# A minibinder for a Klebsiella GGDEF domain-containing protein

The target is a GGDEF domain-containing protein from Klebsiella quasipneumoniae, possibly just one domain of it. The site is a patch of beta sheet with neighboring helices and loops, and the binder is a helical miniprotein of 71 residues. All structures and outcomes here are computed predictions, with no experiment behind them.

Target sequence: MRWKKDRRLQFSLALFSGRRSHFKRINDKYGHFQGDLVIQYVAWVLQDQVRRDDIVARTGGEEFALLLPDVGQQQAQLIAERIRQAIITPGDVSSRVKLPESVTISIGLATTEEPKTVENELLNRADDALYQAKKAGRNCVVAWQKTSCTL

Starting binder: MSPARKALRLVIRLLEKNRKNPEARRLVKEVGREYASSPDEEESEERILRAYEELYRKYIGDEEEMKRILN

Predicted starting complex, target first:
């Protein structure tokens, strides 16, 4: 029986931007070593949290992308929030990396909608959501919303 | 645009155009899985893009559309 119609064909895109915590440092001489550890840490958390069919890519600096095949917006938000929590709580029993400072990530989500979303729109929507997450104070998940009313 | 973002655009189009094709969907996911386990950033990004370009040619075949997507 087909209760899974076109929703099984939905996919979500999450864009992640890592950030050291509010701790401001002048790290002209030491910062790139710490940056490498942050990148490795975020990559490890992503690898631990993603499913086999998910697509993970580093898009530059401390930015990552995650494409979630067959995942709608609600499930994508749950996945993204799980990842965000895992990033900020590294002290689990299996933690192997000791970071010199706290790390957070901001996440922008977009999901294909009906009528169909073209690929460029999905990327642009996820980018806009990520920008809104950073603007809202960072360390949060924002899912792109179709906002046609500006009351 | 980075090779990873170009690859993401191709994947989205591949899944959209082949939603009734289980083989195409399986191969798209297998490429993603293989490259997610290979963390060499620069080489991995270019190899994943080329792999998705090959799948695009095989399952969609519209070379002009692909060039547009990659721009």
């Amino acid at each position: 029986m087909r209760w899974k119609k076109d929703r099984r064909l939905q996919f979500s895109l999450a864009l992640f931007s890592g950030r050291r915590s509010h701790f401001k440092r002048i790290n002209d001489k030491y910062g790139h070593f710490q940056g490498d550890l942050v990148i490795q840490y975020v990559a490890w958390v992503l690898q631990d949290q993603v499913r086999r069919d998910d697509i993970v890519a580093r898009t530059g600096g401390e930015e990552f992308a995650l494409l979630l095949p067959d995942v709608g917006q609600q499930q994508a938000q749950l996945i993204a929030e799980r990842i965000r929590q895992a990033i900020i709580t590294p002290g689990d029993v299996s933690s192997r990396v000791k970071l010199p400072e706290s790390v957070t990530i901001s996440i922008g989500l977009a999901t294909t909608e009906e009528p169909k979303t073209v690929e460029n729109e999905l990327l642009n929507r996820a980018d806009d959501a990520l920008y809104q997450a950073k603007k809202a104070g960072r360390n949060c998940v924002v899912a792109w919303q179709k906002t046609s009313c500006t009351l | 645009m980075s090779p990873a973002r170009k690859a993401l655009r191709l994947v989205i189009r591949l899944l959209e155009k082949n939603r009734k094709n289980p083989e195409a969907r399986r191969l798209v996911k297998e490429v993603g899985r293989e490259y997610a386990s290979s963390p060499d950033e620069e080489e991995s990004e270019e190899r994943i893009l080329r792999a998705y370009e090959e799948l695009y040619r095989k399952y969609i075949g519209d070379e002009e559309e692909m060039k547009r997507i990659l721009n």

Each mutant is made from, and compared with, the baseline: the best design up to that point.

## The first helix and the loops

Problem: Where does the I12V mutant land relative to the baseline?

Solution: On par in predicted binding, so Ile12 stays. In the binder's first helix, isoleucine rests on target Phe11 and Glu119, while the smaller valine meets target Leu67 instead. Either branched side chain seems to find a suitable surface.

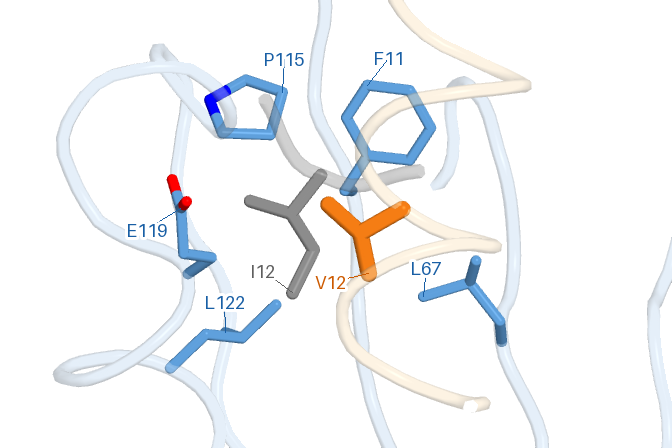
I12V near target Phe11, Leu67 and Glu119, with the old side chain gray, the new one orange and target residues blue. In every panel, a dashed line is a polar contact in that particular model; the discussion ignores those that don't recur across predictions.

Problem: Would you expect A36L to help this binder engage the target?

Solution: Yes, it should help, and it enters the baseline. Ala36, in a binder loop, has no consistent partner, whereas leucine reaches target Ala43, Gln47, Val56 and Phe64. Filling this mostly hydrophobic pocket probably anchors the loop, where binder Ser38 gains a backbone hydrogen bond to target Arg58.

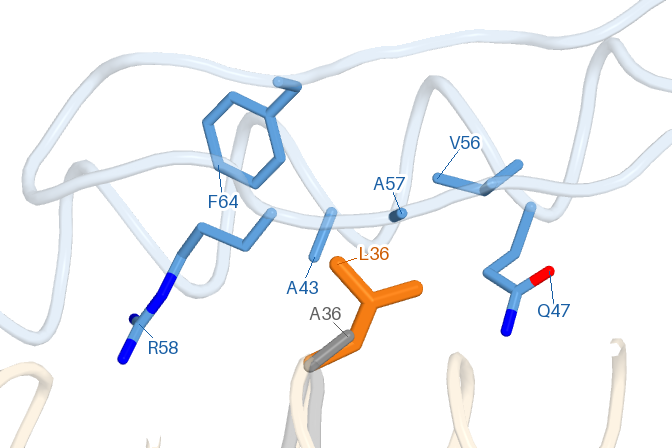
A36L among target Ala43, Gln47, Val56 and Phe64, with the old binder overlaid on the new pose.

Problem: Can you adopt R19K without worrying about losing binding?

Solution: No, predicted binding drops, so Arg19 stays. Both positively charged side chains lie against target Leu9 from this binder loop, and the contacts do not explain the loss.

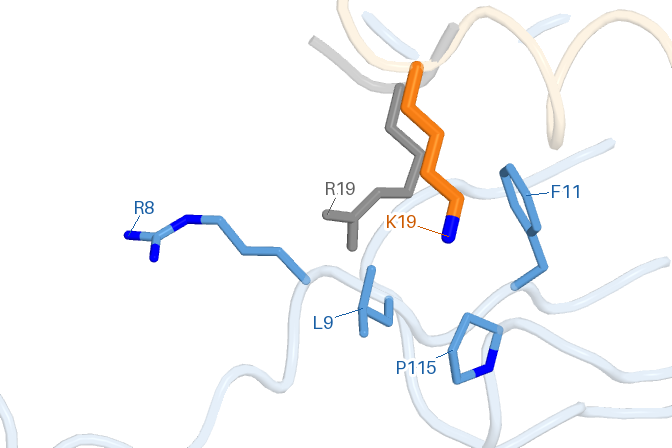
R19K near target Arg8, Leu9 and Phe11.

Problem: The K20D mutant and the baseline bind about equally. True or false?

Solution: True, as modelled, and Lys20 remains. This loop lysine sits near the like charge of target Arg7, while aspartate forms a salt bridge with target Arg8. The better charge match brings no clear gain, perhaps because water screens it.

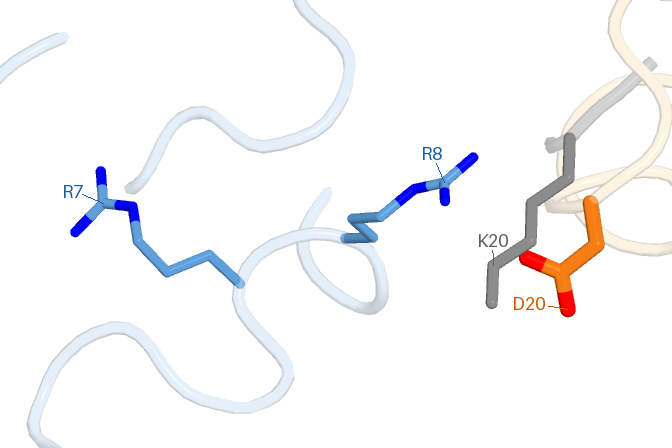
K20D beside target Arg7 and Arg8.

Problem: How does R5M rank against the baseline?

Solution: Below it in predicted binding, and it is discarded. Arg5, on the first helix, forms salt bridges with target Glu63 and Asp127. Methionine lies against target Thr59 and Leu123 but has no charge, so the lost pairing is the likely cost.

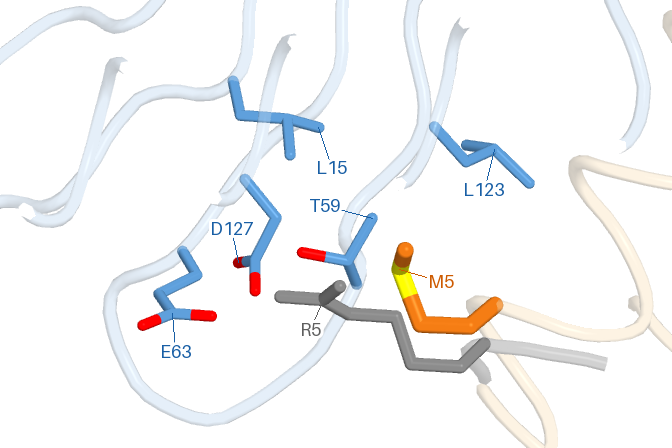
R5M with target Thr59, Glu63, Leu123 and Asp127.

## The second helix and the loop after it

Problem: Should R33Y help the binder engage the target?

Solution: No, predicted engagement seems unaffected, and Arg33 stays. From the second helix, arginine only grazes target Gln47. The tyrosine ring leans on it more fully, apparently without adding much.

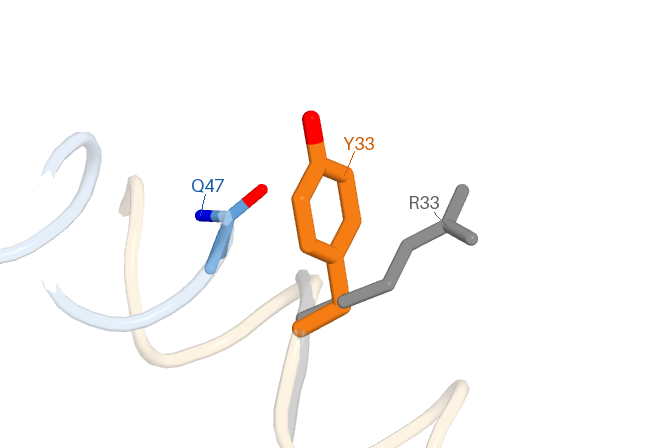
R33Y beside target Gln47.

Problem: Can you make L36G without risking binding?

Solution: No, binding is expected to drop, so Leu36 stays. Glycine vacates the pocket of target Ala43, Gln47, Val56 and Phe64 and just brushes target Arg58. Binder Ser38 also loses its backbone hydrogen bond, suggesting that the side chain helps position the loop.

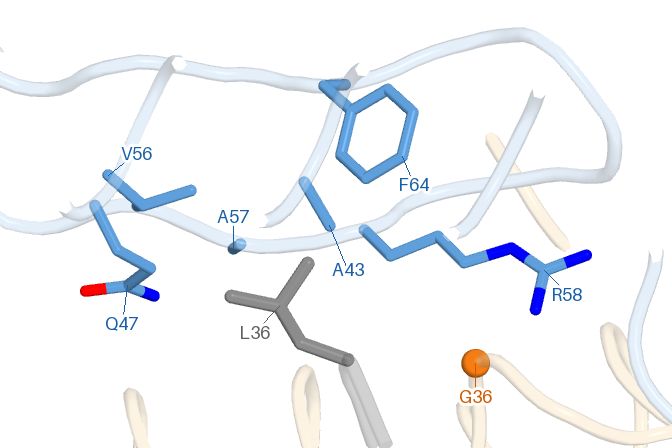
L36G with target Ala43, Val56, Arg58 and Phe64.

Problem: The L36W mutant binds about as well as the baseline. True or false?

Solution: True in the prediction, and leucine is retained. Tryptophan lies on target Val56 and Ala57, giving up Ala43, Gln47 and Phe64. Binder Leu15 and Lys29 leave target Ile55, while binder Ser2 gains a hydrogen bond to the backbone of target Thr59. The binder seems to shift to accommodate the ring.

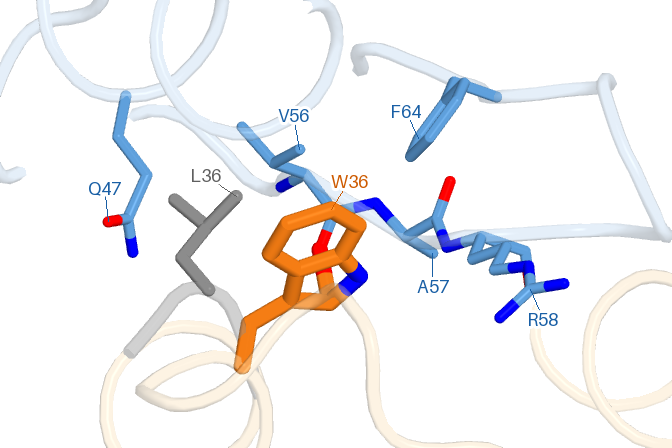
L36W near target Val56, Ala57 and Phe64, with the old binder overlaid on the new pose.

## The helices facing the sheet

Problem: Where does A4G fall relative to the baseline?

Solution: Above it in predicted binding, so it is carried forward. Ala4, early in the first helix, presses on target Thr59, which glycine hardly reaches. Binder Leu36 gains contact with target Ala57 and Arg58, and binder Asp40 with target Ile39, although binder Tyr35 leaves Arg58. Removing the methyl group may let the binder settle differently.

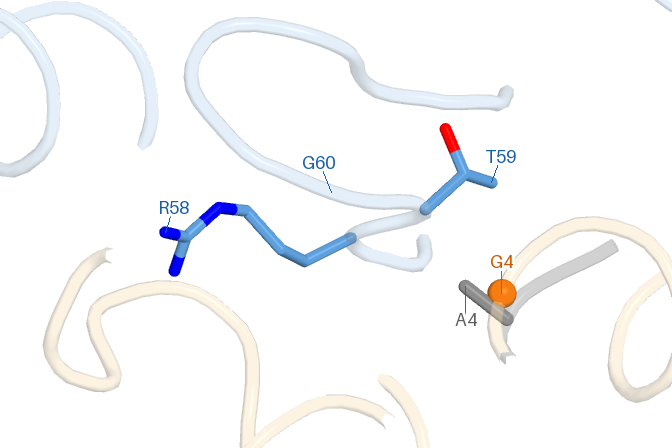
A4G beside target Arg58, Thr59 and Gly60.

Problem: Would you expect L8Y to improve engagement?

Solution: No, it should hinder it severely, and Leu8 stays. Leucine sits on target Thr59 and Ala65. Tyrosine adds target Leu13 and Ala57 and hydrogen-bonds to the backbone of Ala57 and Ala65, but binder Arg25, Leu36 and Asp40 lose contacts. The ring may be too bulky here, shifting the rest of the interface.

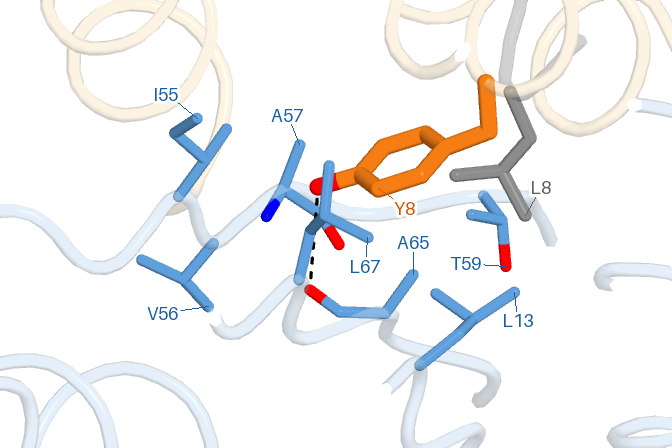
L8Y among target Leu13, Ala57, Thr59 and Ala65.

Problem: Is K17R safe to adopt without losing binding?

Solution: Yes, predicted binding holds steady, though without a gain Lys17 remains. Neither side chain keeps a lasting hold on the target from this first-helix position, and the charge is unchanged.

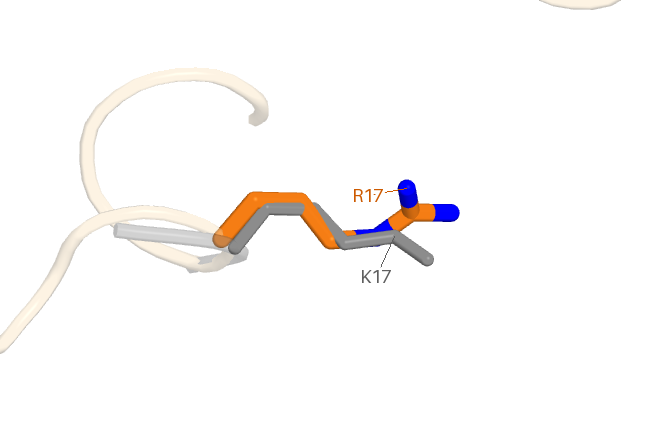
K17R, with no target residue near enough to draw.

Problem: The V28I mutant matches the baseline in binding. True or false?

Solution: True, they are predicted to be about equal, and Val28 stays. On the second helix, valine skims target Ile55 and the longer isoleucine rests against it. Other gains and losses may cancel: binder Ile12, for instance, picks up target Phe11 as binder Leu15 lets it go.

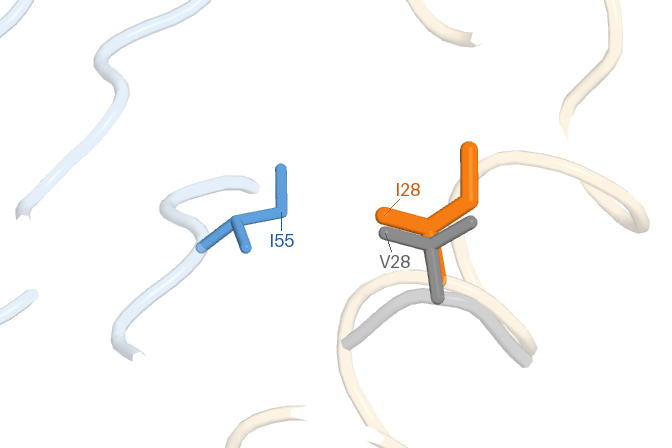
V28I beside target Ile55.

Problem: Where does L8T stand against the baseline?

Solution: Far below it in predicted binding, so it is dropped. Leucine's packing on target Thr59 and Ala65 gives way to glancing contact with these, Leu13 and Leu123. Threonine is probably too short and polar. Together with L8Y, this suggests a tight requirement for a medium hydrophobic side chain.

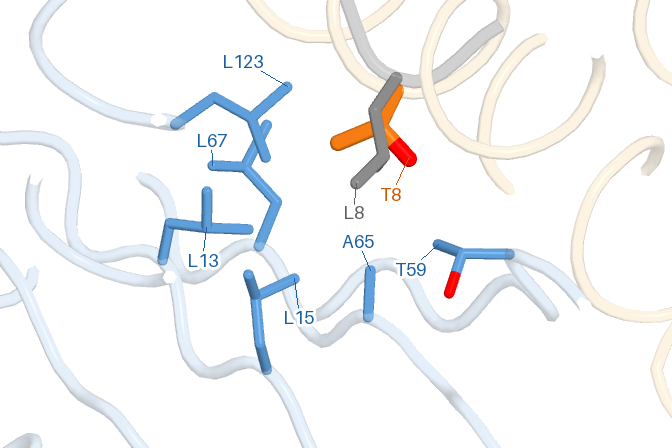
L8T among target Leu13, Thr59, Ala65 and Leu123.

## Around target Ile55, Arg58 and Leu123

Problem: Should R25M help the binder engage the target?

Solution: Yes, predicted engagement improves, and it joins the baseline. On the second helix, Arg25 lies against target Pro69, whereas methionine turns to target Ile55, a plausible match for its flexible nonpolar chain. Binder Lys29 also gains a salt bridge with target Asp53, and binder Glu16 meets target Phe11.

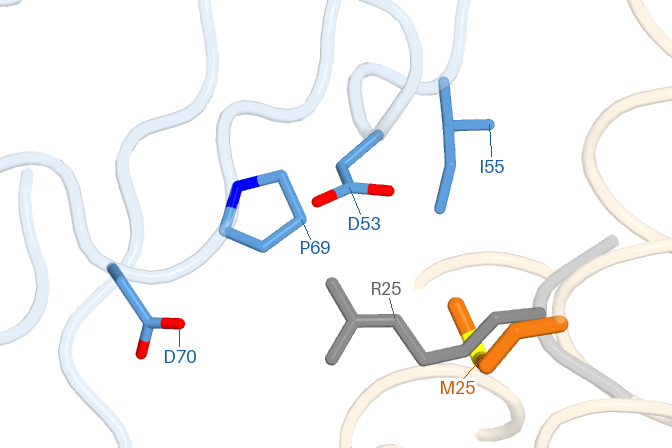
R25M with target Asp53, Ile55 and Pro69.

Problem: Can you take M25Y without giving up binding?

Solution: No, predicted binding falls, so Met25 stays. Tyrosine leaves target Ile55 for Pro69, where arginine also sat. Reaching Ile55 appears to matter more than simply removing the charge.

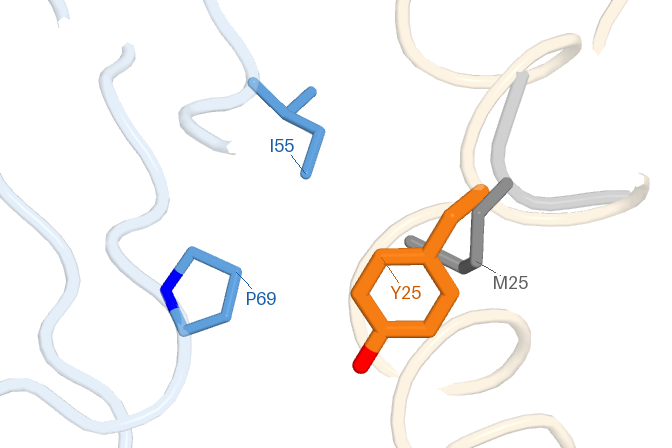
M25Y with target Ile55 and Pro69.

Problem: The P39L mutant and the baseline bind about equally. True or false?

Solution: True, as computed, and Pro39 remains. This loop proline's backbone hydrogen-bonds to target Arg58. Leucine trades that bond for packing on target Asp36 and Gln40, in what seems an even exchange.

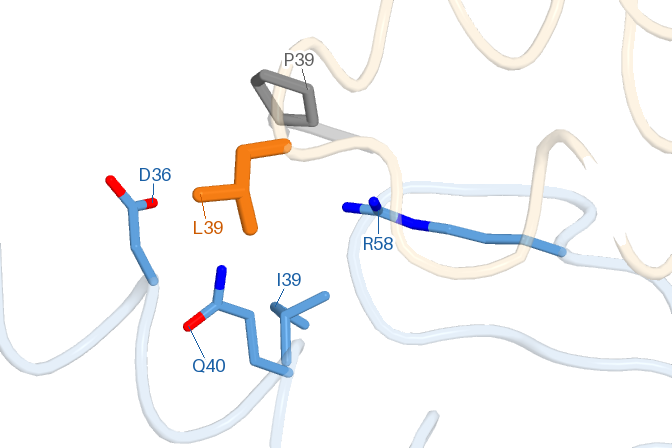
P39L near target Asp36, Gln40 and Arg58.

Problem: Where does L36A land relative to the baseline?

Solution: Below it in predicted binding, and Leu36 is kept. Alanine only skims the pocket around target Ala43, Gln47, Val56 and Phe64, and binder Arg33 loses its hydrogen bond to the backbone of target Arg51. Even with Gly4 and Met25 present, the pocket seems to need filling.

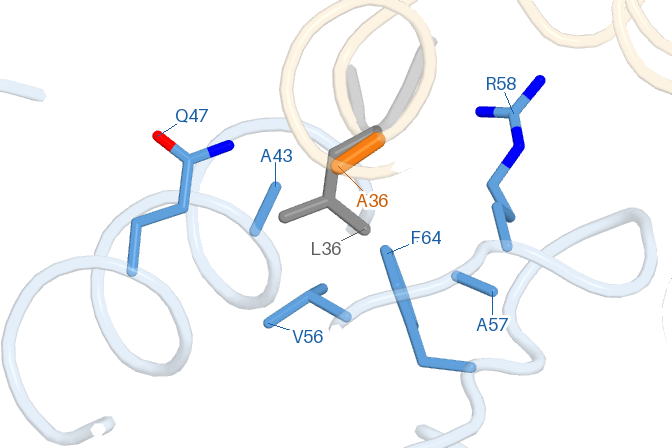
L36A among target Ala43, Gln47, Val56 and Phe64.

Problem: Would you expect R9K to strengthen engagement?

Solution: No, predicted engagement is about the same, so Arg9 stays. Both long side chains reach from the first helix to target Leu123. Lysine adds a hydrogen bond to target Asn120, with no evident benefit.

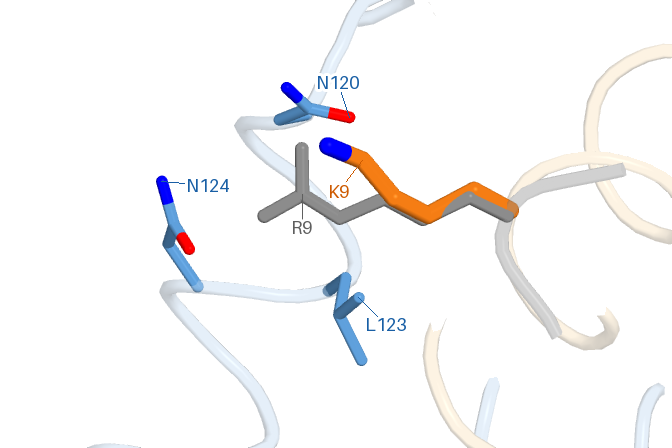
R9K beside target Asn120 and Leu123.

## The whole interface

The best design is A4G/R25M/A36L. It has a confidently modelled interface and is predicted to bind far better than the starting binder.

Final binder: MSPGRKALRLVIRLLEKNRKNPEAMRLVKEVGREYLSSPDEEESEERILRAYEELYRKYIGDEEEMKRILN

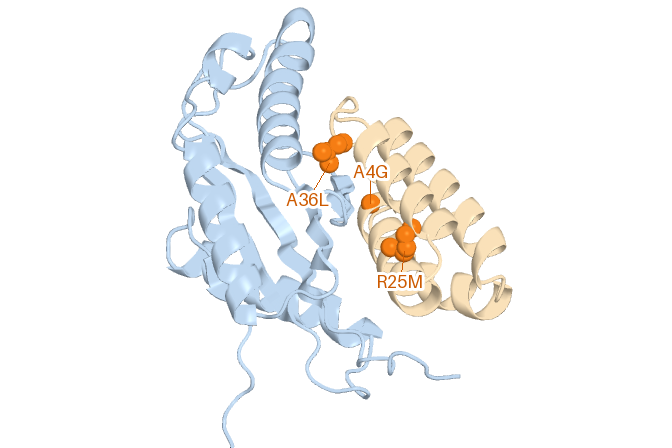
The final complex, with the target pale blue, the binder pale orange and side chains that differ from the start as orange spheres.

The predictions favor well-fitted hydrophobic side chains at three binder positions. Position 8 wants leucine over target Leu13, Thr59 and Ala65. Position 36 wants leucine in the pocket by target Val56 and Phe64, though tryptophan is tolerated. Position 25 does best with methionine on target Ile55. Beside target Thr59, glycine is preferred to alanine at position 4.

Polar contacts surround this core. The predictions favor keeping binder Arg5 against target Glu63 and Asp127, and binder Arg19, which pairs with target Asp70 in the final model. Binder Lys29 and Arg33 hold the target loop from Arg51 to Asp54, while the backbone of binder Ser38 and Pro39 bonds to target Arg58. The substitutions tried at binder positions 9, 12, 17, 20, 28, 33 and 39 make little difference.

The predictions argue most strongly against tyrosine or threonine at binder position 8, and also against glycine or alanine at 36, tyrosine at 25, methionine at 5 and lysine at 19. They favor side chains that fit their patch of the target over those that merely add contacts.